The target was the ribonuclease P protein component from Ignavibacteriota.

Target sequence: MLKTFGLSKAERIKSKLEFELVYNKGNTLYSNSRKLKAIFYIYTSENSSSKVAFAVFKKAGNAVWRNRVKRLLREIYRTNKYLILDSLKNKSILLVFSLNSVSQKTHPQIYINDLRVDMLNLMTKIGNEF

Starting binder sequence: QDISDLTADQLAELAEKELDALESSGSATEAEKKRLKEILERMFDLVEDNDDLMDKFMDPMEEILEFLRDQ

This is the structural model for those sequences.
Amino acid sequence: MLKTFGLSKAERIKSKLEFELVYNKGNTLYSNSRKLKAIFYIYTSENSSSKVAFAVFKKAGNAVWRNRVKRLLREIYRTNKYLILDSLKNKSILLVFSLNSVSQKTHPQIYINDLRVDMLNLMTKIGNEF
Amino acid sequence: QDISDLTADQLAELAEKELDALESSGSATEAEKKRLKEILERMFDLVEDNDDLMDKFMDPMEEILEFLRDQ
């Protein structure tokens, strides 16, 4: 019940193998504006799953700003993950969402609507990769 | 200093310091890449032993992985 507002441990990338697979073998996609990017790795599995991470690196802004961006991206993902999950069937995916051209310098105050369109565009593109 | 002697906090701080130094140049020598991989491997070892460290190490691990991917 309460977990419907957050990502469960099962939805988080957390093992060495998973991190190595997505970062070493994954493909990169950008949102149309190139504000956002994702690295993703699709593989065949009997029990379909999705695991995600949100990477907002130190160079993008201070810790408060970076944590806010992670929360915003997580919220958009959580409420729209059907764009990807409806395509899974007998496949699984590892996902890392990150910023490309957005930073605290370009967006000193950042709101969900600054990220929503690009995040949805990116998630739709990923759903078409199955 | 031996990476295995560092506390979790010291290891996270070392990763940040090494990445800051490399970020300005945008590239790394083979020795610098090897050191980042050693830091990364130690972080994975510590998280395997204590899952609670994942929150501390997630950002620096992803930054190291992304940096190495771009090399």

Structures and outcomes alike were computed rather than measured, with each change in binding reflecting how a structure prediction model scored the variant's interface.

## Candidate 1

Three binder substitutions were made together: Glu16 to Arg, Asp20 to Glu and Glu66 to Phe. Predicted affinity fell sharply from the baseline, the best design so far, which here was the starting sequence. Glu16 and Asp20, in helix 1, had both formed salt bridges with target Lys58, while Glu66, in helix 3, had paired with target Lys37 and rested against Phe57. Charge repulsion at 16 or ring bulk at 66 could have been responsible, but no reliable complex emerged to distinguish them.

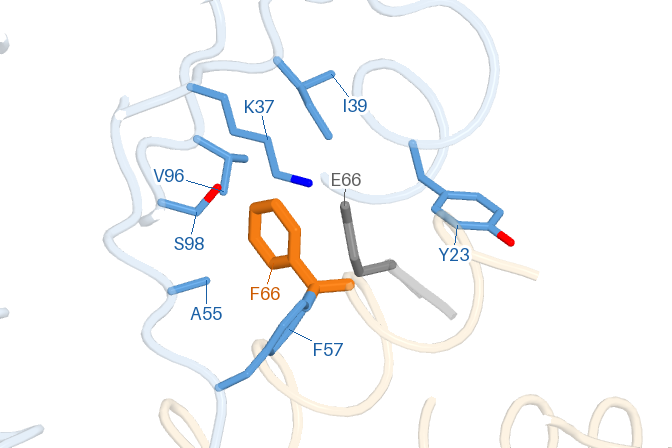
Binder Glu66 to Phe, with the old side chain gray, the new one orange and target residues, including Lys37 and Phe57, blue. The close-ups each come from a single predicted structure, whose polar contacts are dashed; the discussion ignores those that don't recur across predictions.

## Candidate 2

Changing Glu16 to Ala, Leu65 to Ile and Arg69 to Met was predicted to be very harmful, and the binder could not be placed with confidence. In helix 3, Leu65 had lain against target Phe19 and Tyr23. Arg69 had touched target Tyr23 and Ile39 and hydrogen-bonded to Thr28 and the backbone of Tyr23 and Gly26. Methionine cannot donate those bonds, a plausible cost, though the three substitutions were not separated.

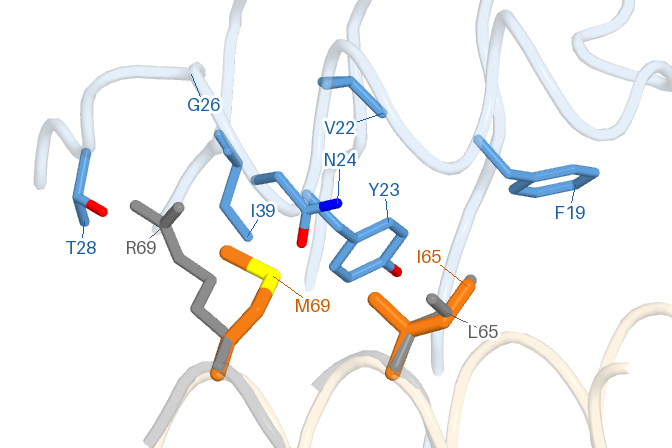
Binder Arg69 to Met and Leu65 to Ile, overlaid on the earlier pose, near target Phe19, Tyr23, Gly26 and Thr28.

## Candidate 3

Glu16 to Gln, made alone, was predicted to be harmless but brought no gain, so the baseline stood. Glutamine still lay against target Lys58 without the salt bridge, and binder Glu63 lost its hydrogen bond to that lysine's backbone. The charge at 16 therefore seemed dispensable.

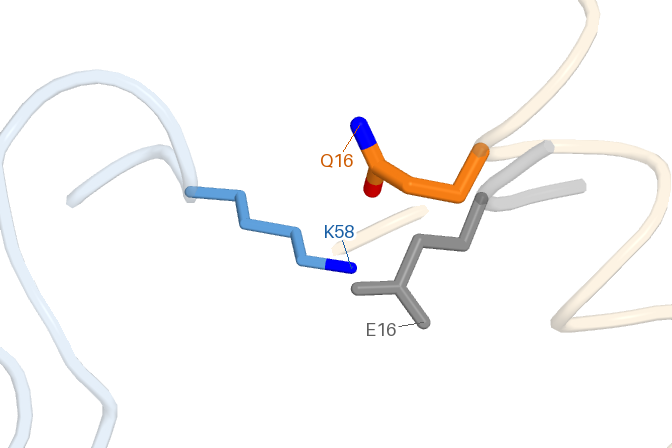
Binder Glu16 to Gln beside target Lys58.

## Candidate 4

With Glu16 to Asp, Met54 to Phe and Arg69 to Glu, the candidate was far inferior by the score and had no dependable pose. Aspartate shortened the reach toward target Lys58, and a rigid ring replaced the flexible helix 3 methionine that had touched target Lys14. Glutamate at 69 offered acceptors to backbone carbonyls that need donors, a likely but unisolated cause.

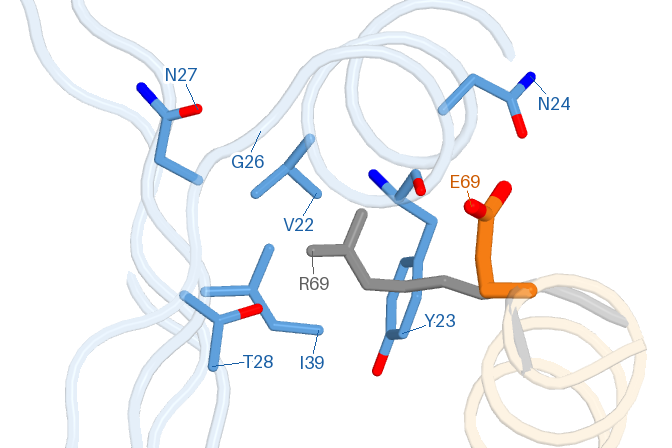
Binder Arg69 to Glu, overlaid on the earlier pose, near target Tyr23, Gly26 and Thr28.

## Candidate 5

Glu66 to Ala raised predicted affinity, and this candidate became the baseline. Alanine gave up the salt bridge to target Lys37 but kept the contact with Phe57, while binder Glu62 gained a hydrogen bond to target Tyr23. A small side chain may have let helix 3 settle better against the aromatic residues, outweighing the lost ion pair.

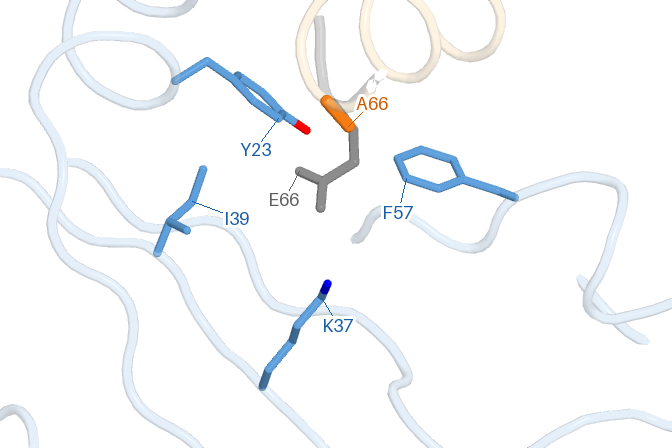
Binder Glu66 to Ala among target Tyr23, Lys37, Ile39 and Phe57.

## Candidate 6

The predicted effect of Met58 to Ser was strongly negative. This helix 3 methionine had packed against target Phe19, whereas serine made no lasting contact and the binder shifted position. A short, polar side chain was presumably unable to cover the hydrophobic ring.

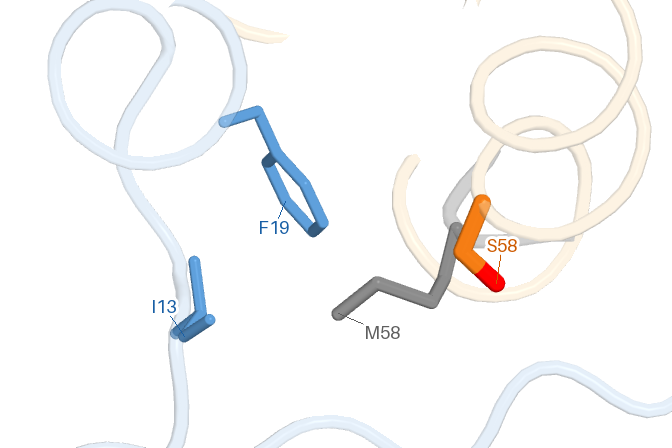
Binder Met58 to Ser near target Ile13 and Phe19.

## Candidate 7

When Ala66 was changed to Leu, predicted affinity decreased steeply. Alanine had fitted against target Phe57, but leucine yielded no trustworthy complex. The site probably lacked room for a branched hydrophobic group, whereas the original, more flexible glutamate could reach away toward target Lys37.

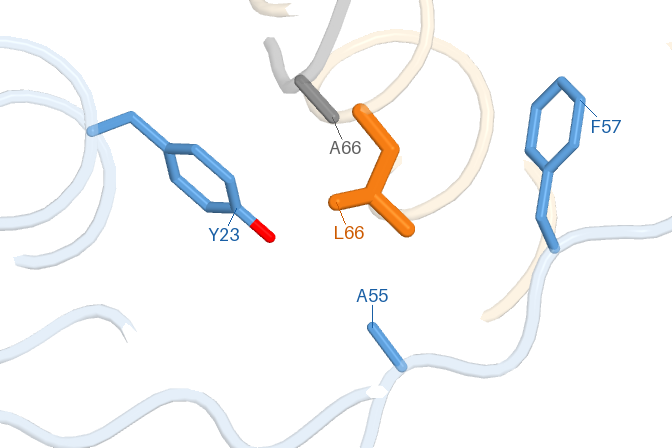
Binder Ala66 to Leu near target Tyr23, Ala55 and Phe57.

## Candidate 8

Glu23 to Leu, Glu62 to His and Leu65 to Ile together were inferior to the baseline by the score. In helix 1, leucine lost the salt bridge that Glu23 had made with target Lys59. His62 kept contact with target Phe19 and the hydrogen bond to Tyr23, but exchanged Phe57 for Ala53, Ala55 and Val96. Ile65 touched the same rings as leucine had. New contacts elsewhere, including binder Asp55 with target Arg12, evidently did not compensate, and no single substitution could be blamed.

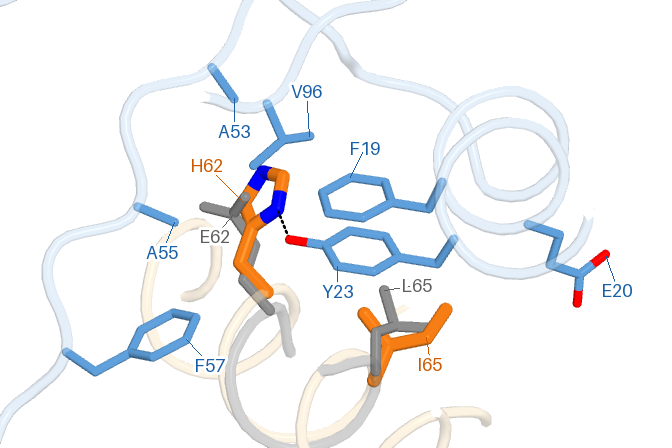
Binder Glu62 to His and Leu65 to Ile near target Phe19, Tyr23, Ala55 and Phe57.

## Candidate 9

Glu63 to Lys was predicted to be severely harmful, leaving the binding pose uncertain. The helix 3 glutamate had rested on target Phe57 and accepted a hydrogen bond from the backbone of Lys58. That bond had disappeared without penalty in candidate 3, so the likelier problem was placing a positive charge beside a lysine-rich stretch of the target.

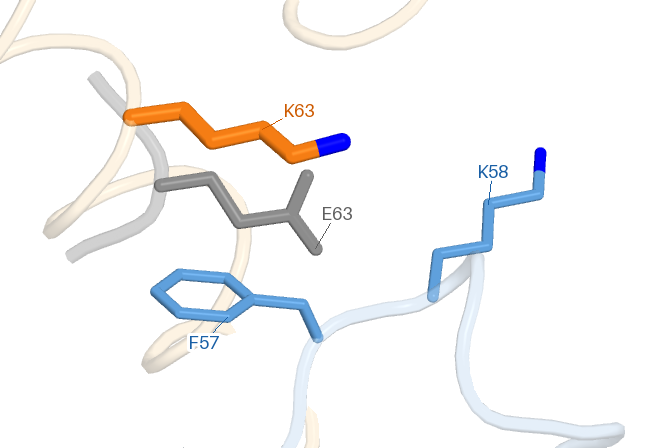
Binder Glu63 to Lys beside target Phe57 and Lys58.

## Candidate 10

Predicted affinity fell a long way with Glu62 to Arg. Glutamate had nestled among target Phe19, Tyr23 and Phe57. Arginine lost the Phe19 contact and the Tyr23 hydrogen bond, and brought its charge close to target Lys37. The binder moved, and its Arg69 lost the bond to target Gly26. Both the length and the charge of arginine appeared ill suited to this site.

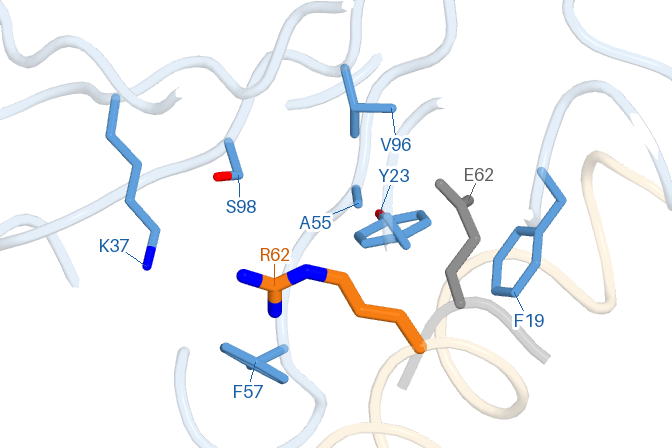
Binder Glu62 to Arg among target Phe19, Tyr23, Lys37 and Phe57.

## Candidate 11

The combination of Phe44 to Tyr, Ala66 to Thr and Arg69 to Ser had a large negative predicted effect. In helix 2, tyrosine preserved phenylalanine's packing against target Lys16 and Phe19 and added a hydrogen bond to Glu20. However, Thr66 only grazed target Phe57, Ser69 kept none of arginine's contacts, and the pose changed. Losses along helix 3 may have dominated, leaving the value of Tyr44 itself unknown.

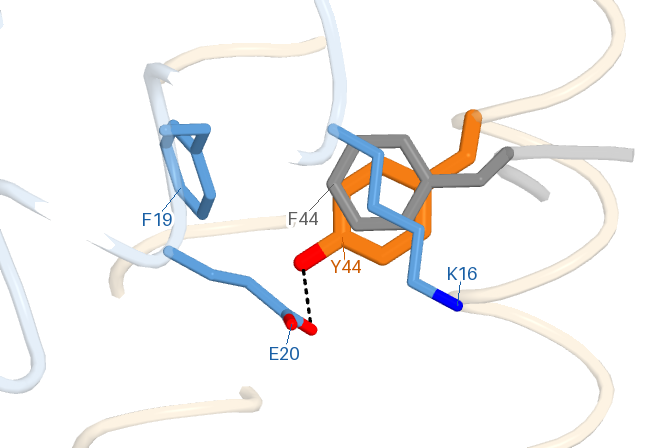
Binder Phe44 to Tyr near target Lys16, Phe19 and Glu20.

## Candidate 12

Glu18 to Ile, Met61 to Leu and Glu62 to Gln increased predicted affinity, and all three were carried into a new baseline. Neither position 18 in helix 1 nor 61 in helix 3 touched the target consistently, before or after. Gln62 retained glutamate's contacts with target Phe19, Tyr23 and Phe57, including the Tyr23 hydrogen bond. Elsewhere, binder Met54 reached target Ser15 and binder Asp55 paired with target Lys14.

A neutral amide should be easier to bury among aromatic rings than a carboxylate, and the other two substitutions might have improved the binder's own packing. The gain could be credited only to the set.

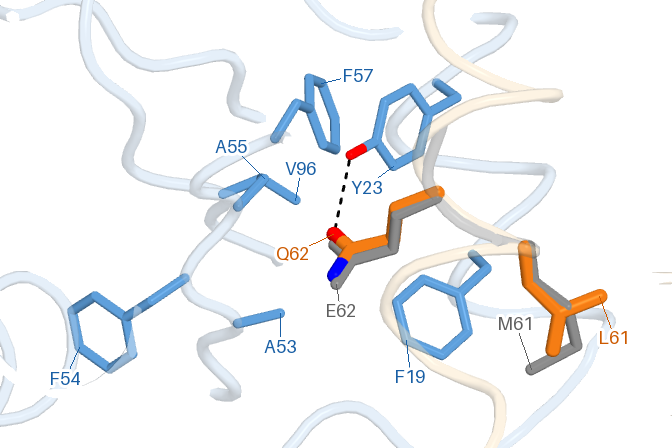
Binder Glu62 to Gln and Met61 to Leu near target Phe19, Tyr23 and Phe57.

## Candidate 13

Ile3 to Val left predicted affinity essentially unchanged and was not kept. Neither side chain engaged the target from this loop near the binder's N terminus. Binder Met54 lost its contact with target Ser15, which suggested that this contact mattered little.

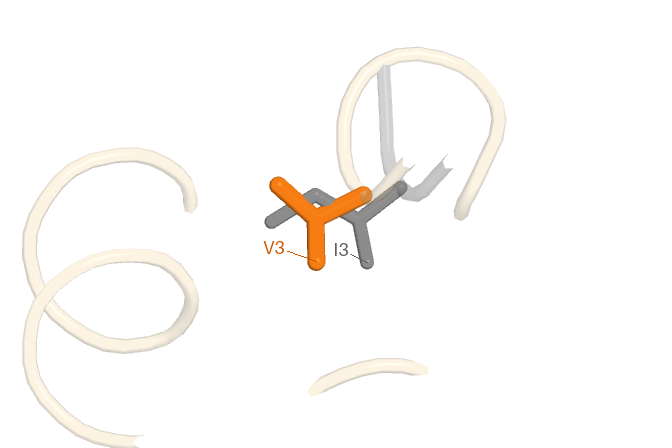
Binder Ile3 to Val, with no target residue close enough to be drawn.

## Candidate 14

Met54 to Glu, Ala66 to Tyr and Arg69 to Leu produced a candidate far inferior by the score. Glu54 replaced packing on target Lys14 and Ser15 with a salt bridge to Lys14. Tyr66 spread across target Ala53, Phe54, Ala55, Phe57 and Val96, and Leu69 traded arginine's hydrogen bonds for packing on target Val22, Tyr23, Ile39 and Val96. These contacts arose in a displaced pose, in which binder Glu41 lost its salt bridge to target Lys16. The added hydrophobic contact apparently could not replace the original fit, though the individual effects remained unresolved.

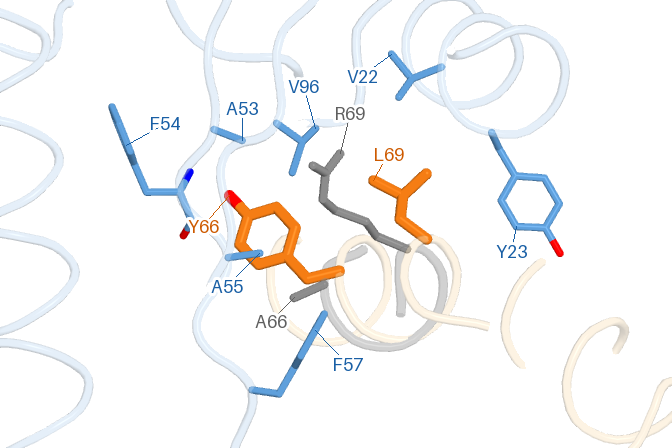
Binder Arg69 to Leu and Ala66 to Tyr, with the old binder overlaid on the new pose, near target Val22, Tyr23, Phe57 and Val96.

## Candidate 15

Asp45 to Pro was about level with the baseline by the score and was set aside. Neither residue made steady target contact from this helix 2 position. Proline often disturbs helices, but here the interface changed only modestly: binder Asp51 replaced Asp55 as the partner of target Lys14, and binder Glu48 hydrogen-bonded to the backbone of target Lys16.

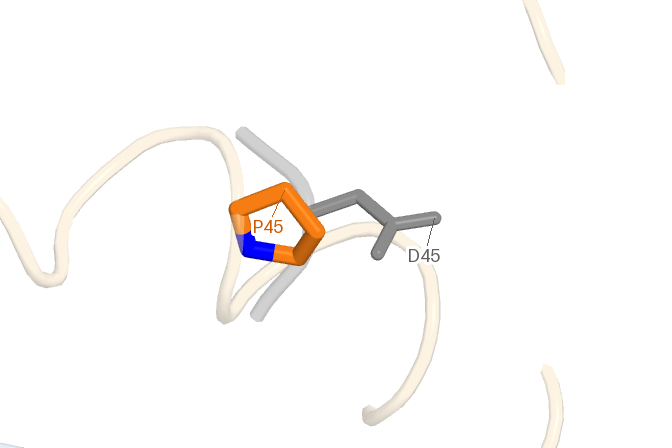
Binder Asp45 to Pro, with no target residue within drawing range.

## Candidate 16

Together, Glu16 to Gln, Glu41 to Asp and Asp49 to Gly had a neutral predicted effect, and the baseline was retained. Gln16 lost the salt bridge to target Lys58 and only brushed it. In helix 2, Asp41 still paired with target Lys16 and still lay near the like charge of Glu20, so either acid seemed adequate. Loop position 49 had no steady target contact in either form.

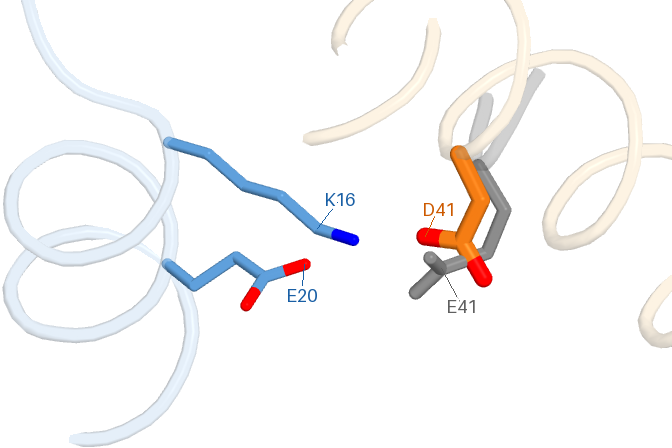
Binder Glu41 to Asp near target Lys16 and Glu20.

## Candidate 17

Predicted affinity decreased with Glu16 to Met, Glu23 to Tyr and Asp52 to Pro. Met16 packed against target Lys58 without a salt bridge, Tyr23 of the binder scarcely reached target Lys59, and position 52 remained out of contact. Since neutralizing 16 had been tolerated, the lost Lys59 ion pair or a proline in helix 3 was the more plausible cause, although neither was tested alone.

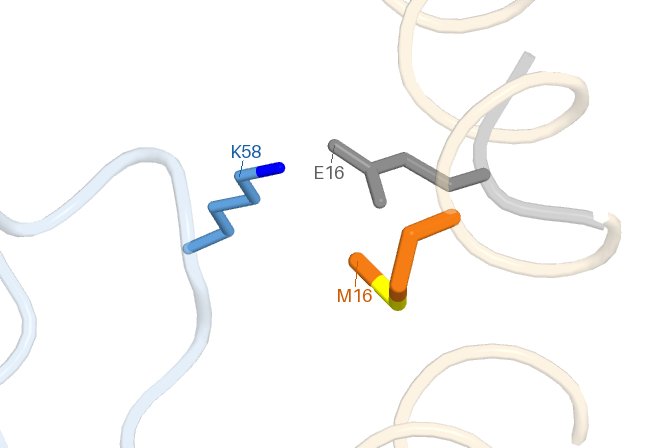
Binder Glu16 to Met beside target Lys58.

## The resulting design

The best design was candidate 12, carrying Glu18 to Ile, Met61 to Leu, Glu62 to Gln and Glu66 to Ala. It was far superior to the starting binder by the score, with a confidently predicted interface.

Final binder sequence: QDISDLTADQLAELAEKILDALESSGSATEAEKKRLKEILERMFDLVEDNDDLMDKFMDPLQEILAFLRDQ

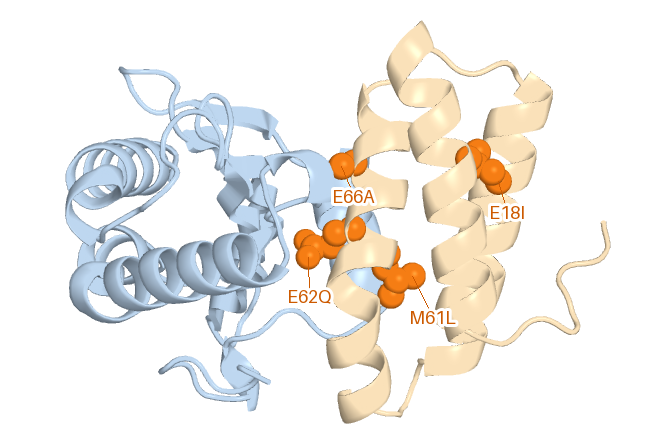
The whole final complex, with the target pale blue, the binder pale orange and side chains that differ from the start shown as orange spheres.

## What the predictions favored

The predictions favored a binder whose helix 3 fitted closely against target Phe19, Tyr23 and Phe57. This meant a long hydrophobic side chain at binder position 58, a hydrogen-bonding glutamine or glutamate at 62, leucine at 65 and a small alanine at 66, supported by Phe44 from helix 2. Arg69 bonded to target Thr28 and the backbone of Tyr23 and Gly26. Every candidate lacking it scored far lower, although each also carried other substitutions.

Around this core, the favored design set acids against the target's basic residues: binder Glu23 with Lys59, Glu41 with Lys16, Asp51 with Lys9, Asp55 with Arg12 and Lys14, Asp59 with Lys70, and Glu63 beside Lys58. Not every ion pair was needed, since those at binder positions 16 and 66 could be given up. The clearest things to avoid were a positive charge at 62 or 63, a short polar residue at 58 and hydrophobic bulk at 66.